Reshaping a nanobody against a protein adenylyltransferase

Our target is a protein adenylyltransferase, or possibly one domain of it: MQLKKIKEILKKHENELREKFGIREIMIFGSTVRGEATEKSDVDILAEFEKDISLLDLVKAELYISRLLGIKVDLIPKEDLREELKDRILREAVPI

Our starting binder is this nanobody: EVQLVESGGGLVQAGGSLRLFCAASGFTVSNFDMAWLRQAPGKRREWVALIGSSGELLYAKSVKDRFTISRDNAKNTVSLQMNSLKPEDTAIYFCAKGRDRNGDGSISWGQGTQVTVSS

Backbone model:
Amino acid sequence: MQLKKIKEILKKHENELREKFGIREIMIFGSTVRGEATEKSDVDILAEFEKDISLLDLVKAELYISRLLGIKVDLIPKEDLREELKDRILREAVPI
Amino acid sequence: EVQLVESGGGLVQAGGSLRLFCAASGFTVSNFDMAWLRQAPGKRREWVALIGSSGELLYAKSVKDRFTISRDNAKNTVSLQMNSLKPEDTAIYFCAKGRDRNGDGSISWGQGTQVTVSS
Repeated sequence: MQLKKIKEILKKHENELREKFGIREIMIFGSTVRGEATEKSDVDILAEFEKDISLLDLVKAELYISRLLGIKVDLIPKEDLREELKDRILREAVPI
Repeated sequence: EVQLVESGGGLVQAGGSLRLFCAASGFTVSNFDMAWLRQAPGKRREWVALIGSSGELLYAKSVKDRFTISRDNAKNTVSLQMNSLKPEDTAIYFCAKGRDRNGDGSISWGQGTQVTVSS
């Protein structure tokens, strides 16, 4: 799925994602942003949450977003980025 | 020190079963959300099953009705019963611990156990 389409779907549901999961900011990174994704590629999403998120709620959010996009999603809280990857990922990540 | 040690992996024929175990130390498993994730070669990791600290159960669509996550509080272990295994279930399986209820700490994983399902 192309980056433009993913942005459109996620932007359409932005208020719902905030209300259901406390997601304040959504960014896309990885192969989707680099133009290397295929129709079956997973989508890497970086999210900032209004409150610390439990593992249960994180998994629920990931499943919900995967359903919206119809593809597998790897949802990563911004606070959980490992320090050694942080600069690269934040440099390439694009907001919706 | 928080440690998670997975075991029970191996080679199994399609349609077969395996039971994975996660031995936890340094924390009490019932106080945390616990999960199983998996990663196939060249793929990103994906969650498989979760048991919440309050007992809520979640399963990925691809494993629902075939896999069962459970917790043994007396042994401080989490297990994953995997039935009707398919070649696409082949992966390294990881046990994961969530953060505490205040959001402190980070999600922790073990070293993983290999599951290989042959046709």

Let's look at the site, numbering each chain sequentially rather than by an antibody scheme. The target offers a hydrophobic helical patch, L55, L56, V59 and L63, covered by binder D33, W47, L50 and L58. Around it, binder E46, E56 and R99 form salt bridges with target K72, K60 and D80, respectively.

Every structure and binding effect here is computed, not measured. Each design makes swaps in the parent sequence, the best binder so far, and the partners I name for a binder residue always belong to the target.

We begin in the CDR3 loop with D100N+N102A+G103S. D100 has no stable partner, while N102 and G103 graze target D52. The modelled interaction gets stronger, and this becomes the parent sequence. The binder shifts, A102 brushes D52, I53, E79 and D80, and binder D33 stops resting against L56. Such light contacts don't explain the gain.

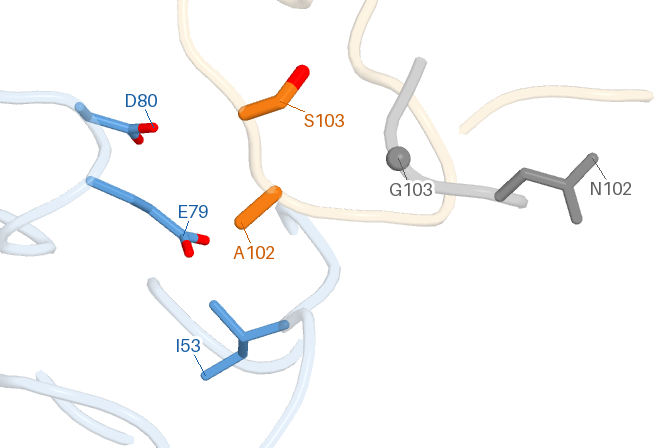
N102A and G103S near target I53, E79 and D80, with old side chains gray, new ones orange and target residues blue. Only one of the repeated predictions is pictured each time, with dashes for its possible hydrogen bonds; the text goes by what most predictions agree on, which may be fewer bonds.

Next comes L50I+E56G+N100R. In CDR2, L50 sits against target L55, L56 and V59, and E56 lies on L56 while pairing with K60; N100 has no regular contact. These swaps are predicted to weaken binding, so we leave them. I50 loses L55, glycine gives up the salt bridge, and R100 finds no partner. The missing charge pair may matter, though it isn't tested alone.

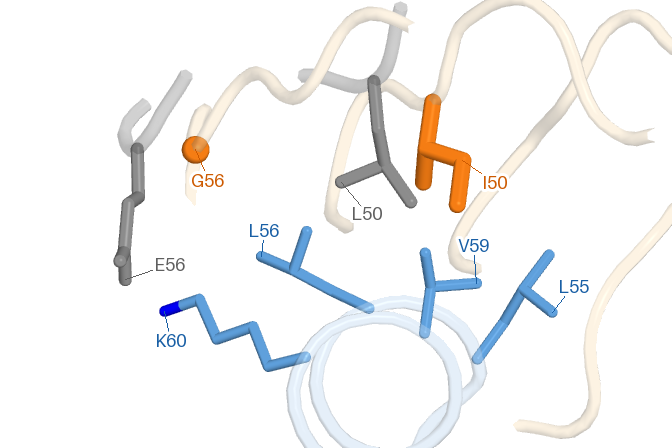
L50I and E56G beside target L55, L56, V59 and K60.

Now take N100D+S103G, restoring starting residues at two positions that hold nothing on the target. This is expected to hurt, even though G103 skims D52 and binder R99 regains a hydrogen bond to the I53 backbone. Perhaps the added negative charge is unwelcome near this acidic surface, at least in the current pose.

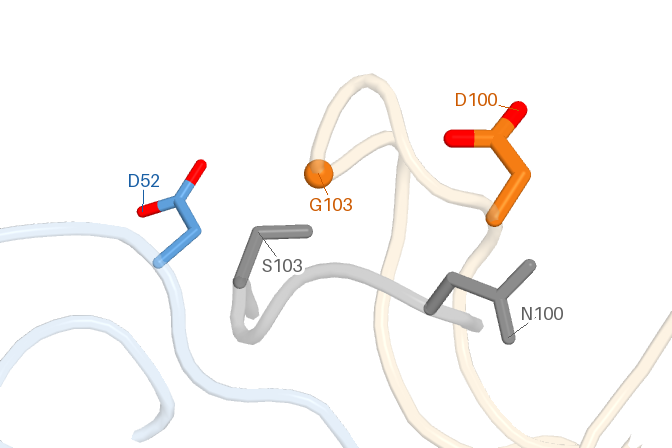
S103G and N100D, shown with target D52.

With E56V+S103Y, we replace the glutamate that meets target L56 and K60, and an unengaged serine. The pair is predicted to be deleterious. No reliable bound arrangement emerges, so I can only note that valine cannot form the salt bridge.

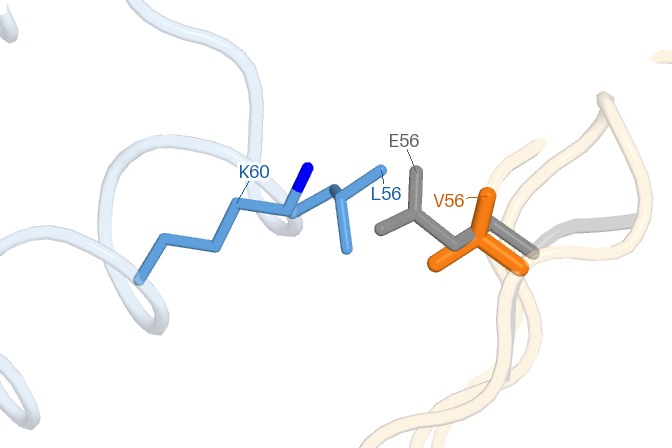
E56V next to target L56 and K60.

What about D104Y? This CDR3 aspartate only grazes target D80. The swap is predicted to strengthen binding, and we carry it forward. In a shifted pose, Y104 nestles against F29, D44, I76 and I89, and its backbone hydrogen-bonds to that of R82. Binder R99 gains the I53 backbone bond and contact with target L58, while binder R101 reaches L55. The ring probably anchors the loop in a largely hydrophobic pocket ill suited to aspartate.

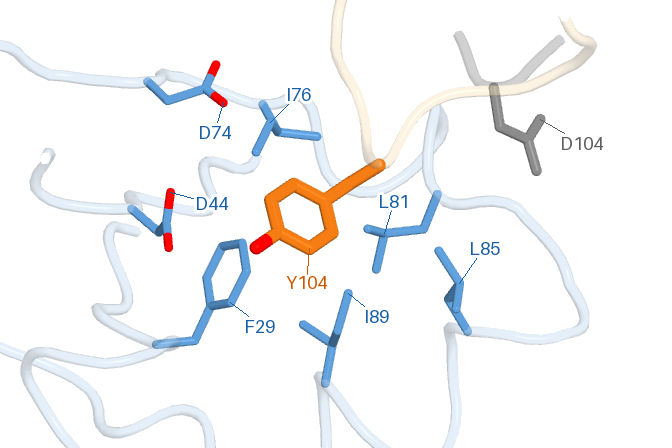
D104Y with target F29, D44, I76, I89 and their neighbours.

Y104E+I107L changes that pocket tyrosine and an isoleucine that brushes target R82. Here the modelled interaction gets weaker. The binder moves and L107 meets L55, but E104 holds nothing, and binder R99 comes away from I53, S54 and L55. A carboxylate is probably a poor match for a greasy pocket that includes acidic D44.

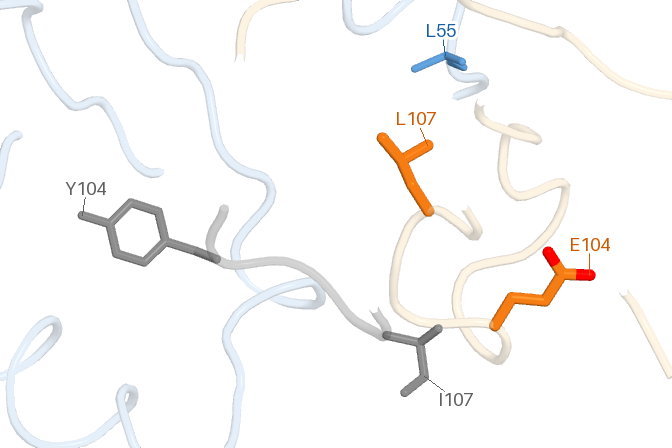
Y104E and I107L, shown with target L55.

Consider F32P+Y104F+I107L. F32 in CDR1 has no steady partner, Y104 fills the pocket, and I107 skims target R82. The combination is predicted to be damaging. P32 stays unengaged, F104 lies on L55 and V59 instead of the pocket, and L107 also meets L55. Binder R99 loses its I53 backbone bond. The loop seems to have rearranged, but we can't blame any one swap.

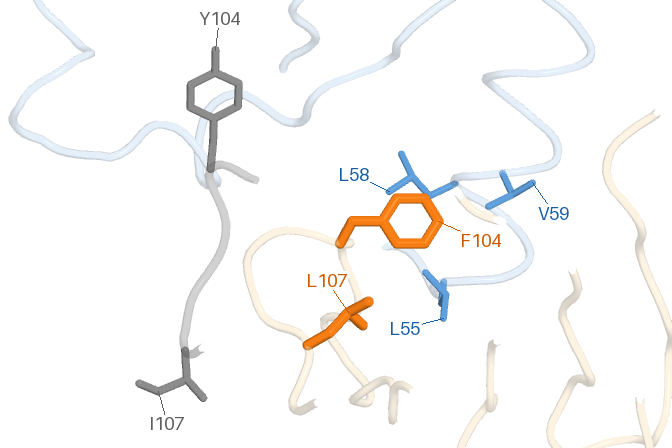
Y104F and I107L near target L55, L58 and V59.

Now Y104E comes alone, replacing the ring that touches target F29, D44, I76 and I89. It is predicted to weaken binding. Again the pose moves, glutamate finds no partner, and binder R99 lifts off I53, S54 and L55. So this swap needs no help from I107L to unsettle the loop.

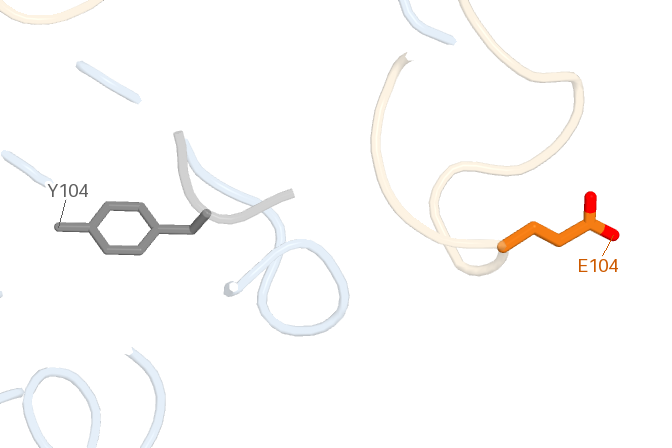
Y104E, with no target residue close enough to draw.

Over in CDR1, D33V replaces an aspartate that rests on target L55 and hydrogen-bonds to the backbone of L55 and L56. The modelled interaction gets far weaker, and the binder cannot be placed with confidence. Aspartate probably caps the exposed amide groups at the start of that helix, which valine cannot do, however hydrophobic the neighbours.

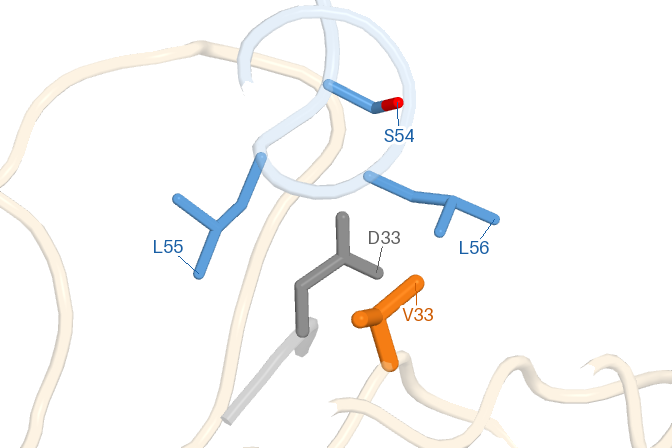
D33V beside target S54, L55 and L56.

Y104A+G105Y moves the tyrosine one place along, from the pocket to a glycine position that grazes target D80 and R82. The move is expected to hurt. With the binder repositioned, Y105 leans on D80 and binder S103 hydrogen-bonds to it, but A104 hardly reaches the target and binder R99 loses I53 and S54. Apparently the ring's exact place matters.

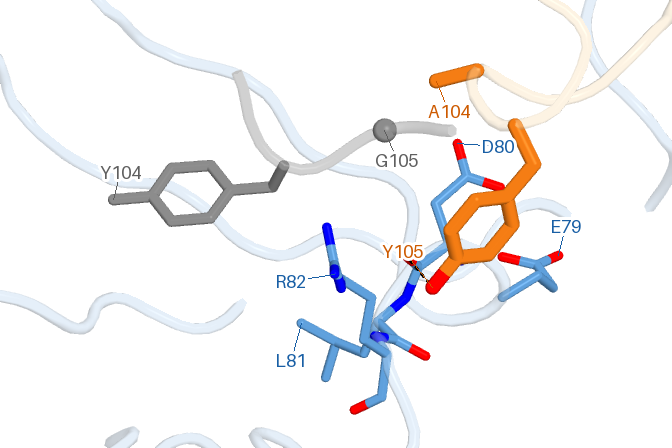
Y104A and G105Y near target E79, D80, L81 and R82.

Then we have R99S+A102L+Y104F. R99 lies along target I53, S54, L55 and L58 and pairs with E79 and D80; A102 brushes D74 and I76; Y104 occupies the pocket. This design is predicted to be severely deleterious. The pose changes, L102 meets I53, and S99 and F104 make only glancing contact. Binder R101 also loses its salt bridge to E62. Removing arginine's reach and charge plausibly contributes, though the swaps aren't separated.

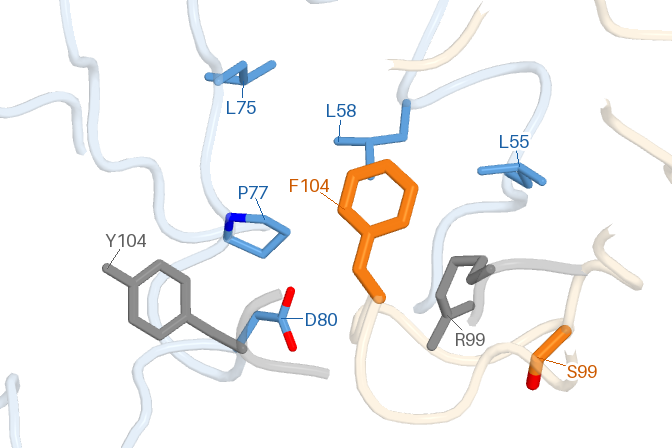
Y104F and R99S with target L55, L58, L75, P77 and D80.

In Y104F+S106G, the pocket residue loses its hydroxyl, and we replace a serine whose backbone bonds to that of target D80. Predicted binding weakens. The binder shifts, neither new residue keeps a stable contact, and binder R99 loses its pairing with E79. The missing hydroxyl or a floppier loop could be responsible.

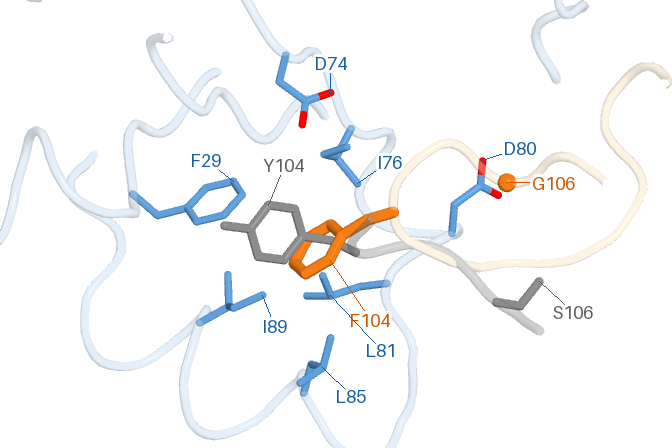
Y104F and S106G with target residues including F29, I76, D80 and I89.

L50D+G105N alters the leucine on target L55, L56 and V59, and the glycine skimming D80 and R82. It is expected to hurt badly, and no trustworthy pose results. Burying a charge against the hydrophobic patch is a likely cost, though the loop may also need its glycine.

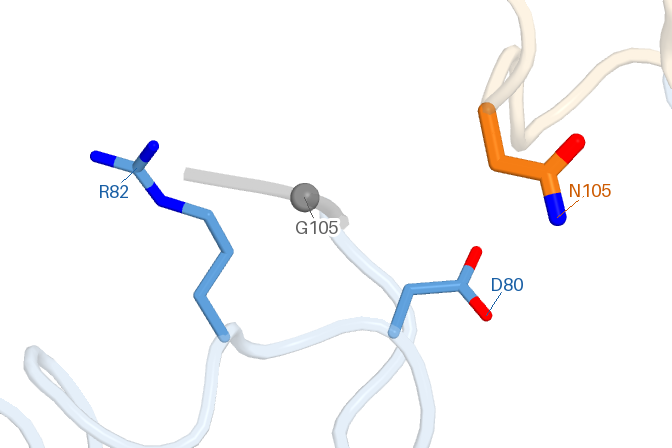
G105N overlaid on the parent sequence's pose, near target D80 and R82.

Let's turn to S103I, at a serine that just reaches target R82. This is predicted to be neutral, and the parent sequence stays. Isoleucine finds no lasting partner, binder R101 leaves L55, and binder S106 loses its backbone bond to D80. Those contacts seem dispensable.

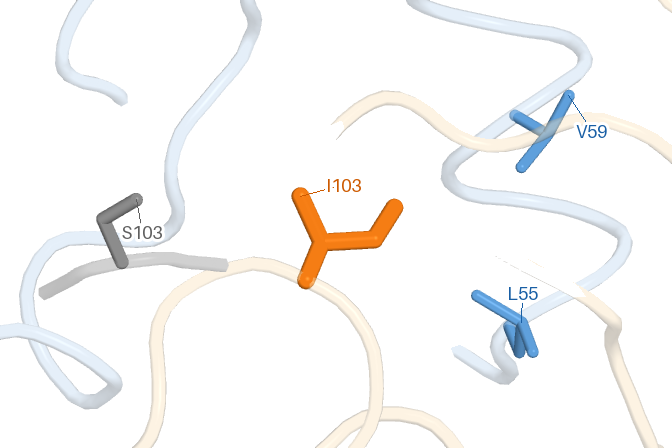
S103I, shown with target L55 and V59.

F32Y+S53T+Y104L makes a swap in each CDR. Binder F32 and S53 have no regular partners, while Y104 sits against target F29, D44, I76 and I89. Together the swaps are predicted to be damaging. Y32 and T53 remain unengaged, the pose shifts, and L104 rests on D52 outside the pocket. Binder R99 loses S54, L55 and its I53 backbone bond. Leucine may be unable to stand in for the ring, though it isn't tried alone.

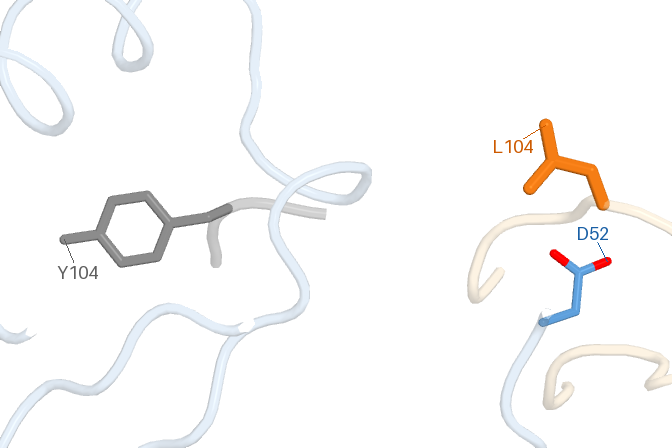
Y104L beside target D52.

Take L50I+A102T, where L50 covers target L55, L56 and V59, and A102 lightly touches D74 and I76. The pair is predicted to be beneficial, and both swaps join the parent sequence. I50 keeps the same partners, and T102 grazes I76. Binder R99 now lies against D80 and binder S103 gains a backbone hydrogen bond to R82, while some contacts with S54, L55 and the D80 backbone go. A subtly better fit is plausible, but neither swap can claim the credit.

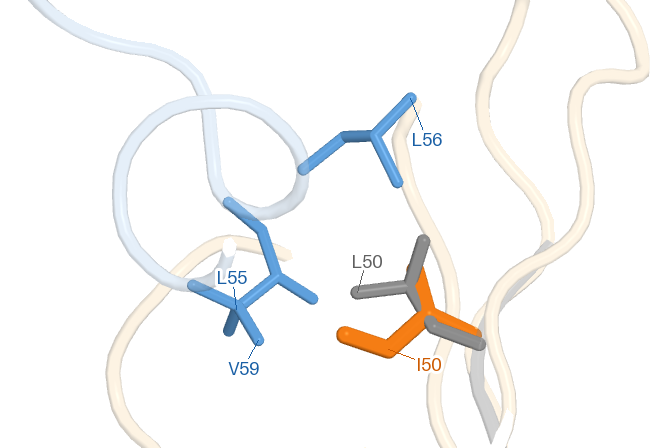
L50I against target L55, L56 and V59.

We revisit N100D+S103G, now with N100 brushing target D80 and the S103 backbone bonded to R82. This time the swaps are predicted to be tolerated, with no gain to carry forward. D100 has no partner, and G103 keeps the R82 bond, which needs no side chain. Perhaps the anchored loop is less sensitive to these positions.

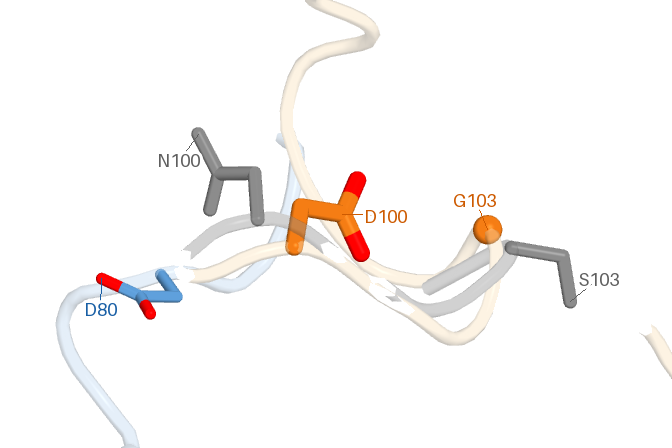
S103G and N100D near target D80.

And Y104F by itself? The tyrosine sits against target F29, D44, I76 and I89, bonds to the R82 backbone, and now also hydrogen-bonds to D44. The modelled interaction gets weaker. F104 leaves the pocket for D80, the pose shifts, and binder I50 and R99 both lose L55. Only the hydroxyl has been removed, so it probably helps seat the ring through D44.

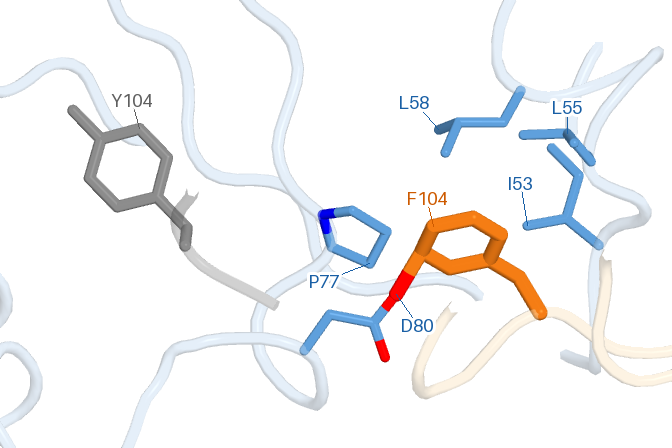
Y104F with target I53, L55, L58, P77 and D80.

The best design overall therefore carries L50I+D100N+N102T+G103S+D104Y. Its predicted binding is far stronger than the starting nanobody's, with moderate confidence in the modelled interface. Here is its sequence: EVQLVESGGGLVQAGGSLRLFCAASGFTVSNFDMAWLRQAPGKRREWVAIIGSSGELLYAKSVKDRFTISRDNAKNTVSLQMNSLKPEDTAIYFCAKGRNRTSYGSISWGQGTQVTVSS

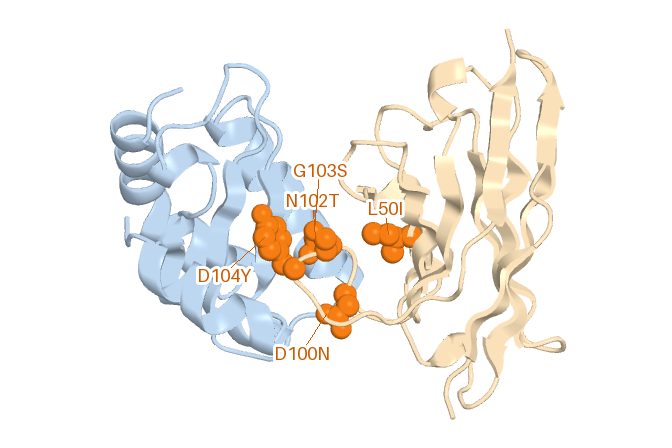
The whole final complex, with the target pale blue, the binder pale orange and side chains that differ from the start as orange spheres.

So what does this target want? The predictions favor tyrosine at binder position 104, with its ring against target F29, I76 and I89 and its hydroxyl toward D44. They favor keeping binder R99, long enough to lie along I53 and L55 and charged to meet D52, E79 and D80. On the helix, they favor binder D33 for the backbone of L55 and L56, a branched hydrophobic residue at 50, and probably glutamate at 56 for K60. Binder R44, E46, W47, L58 and R101 also make contacts but are never varied.

The predictions argue against replacing or moving the tyrosine, even in favor of phenylalanine, and against valine at 33. Less directly, since those swaps come with others, they also warn against a charge at 50 or a short side chain at 99.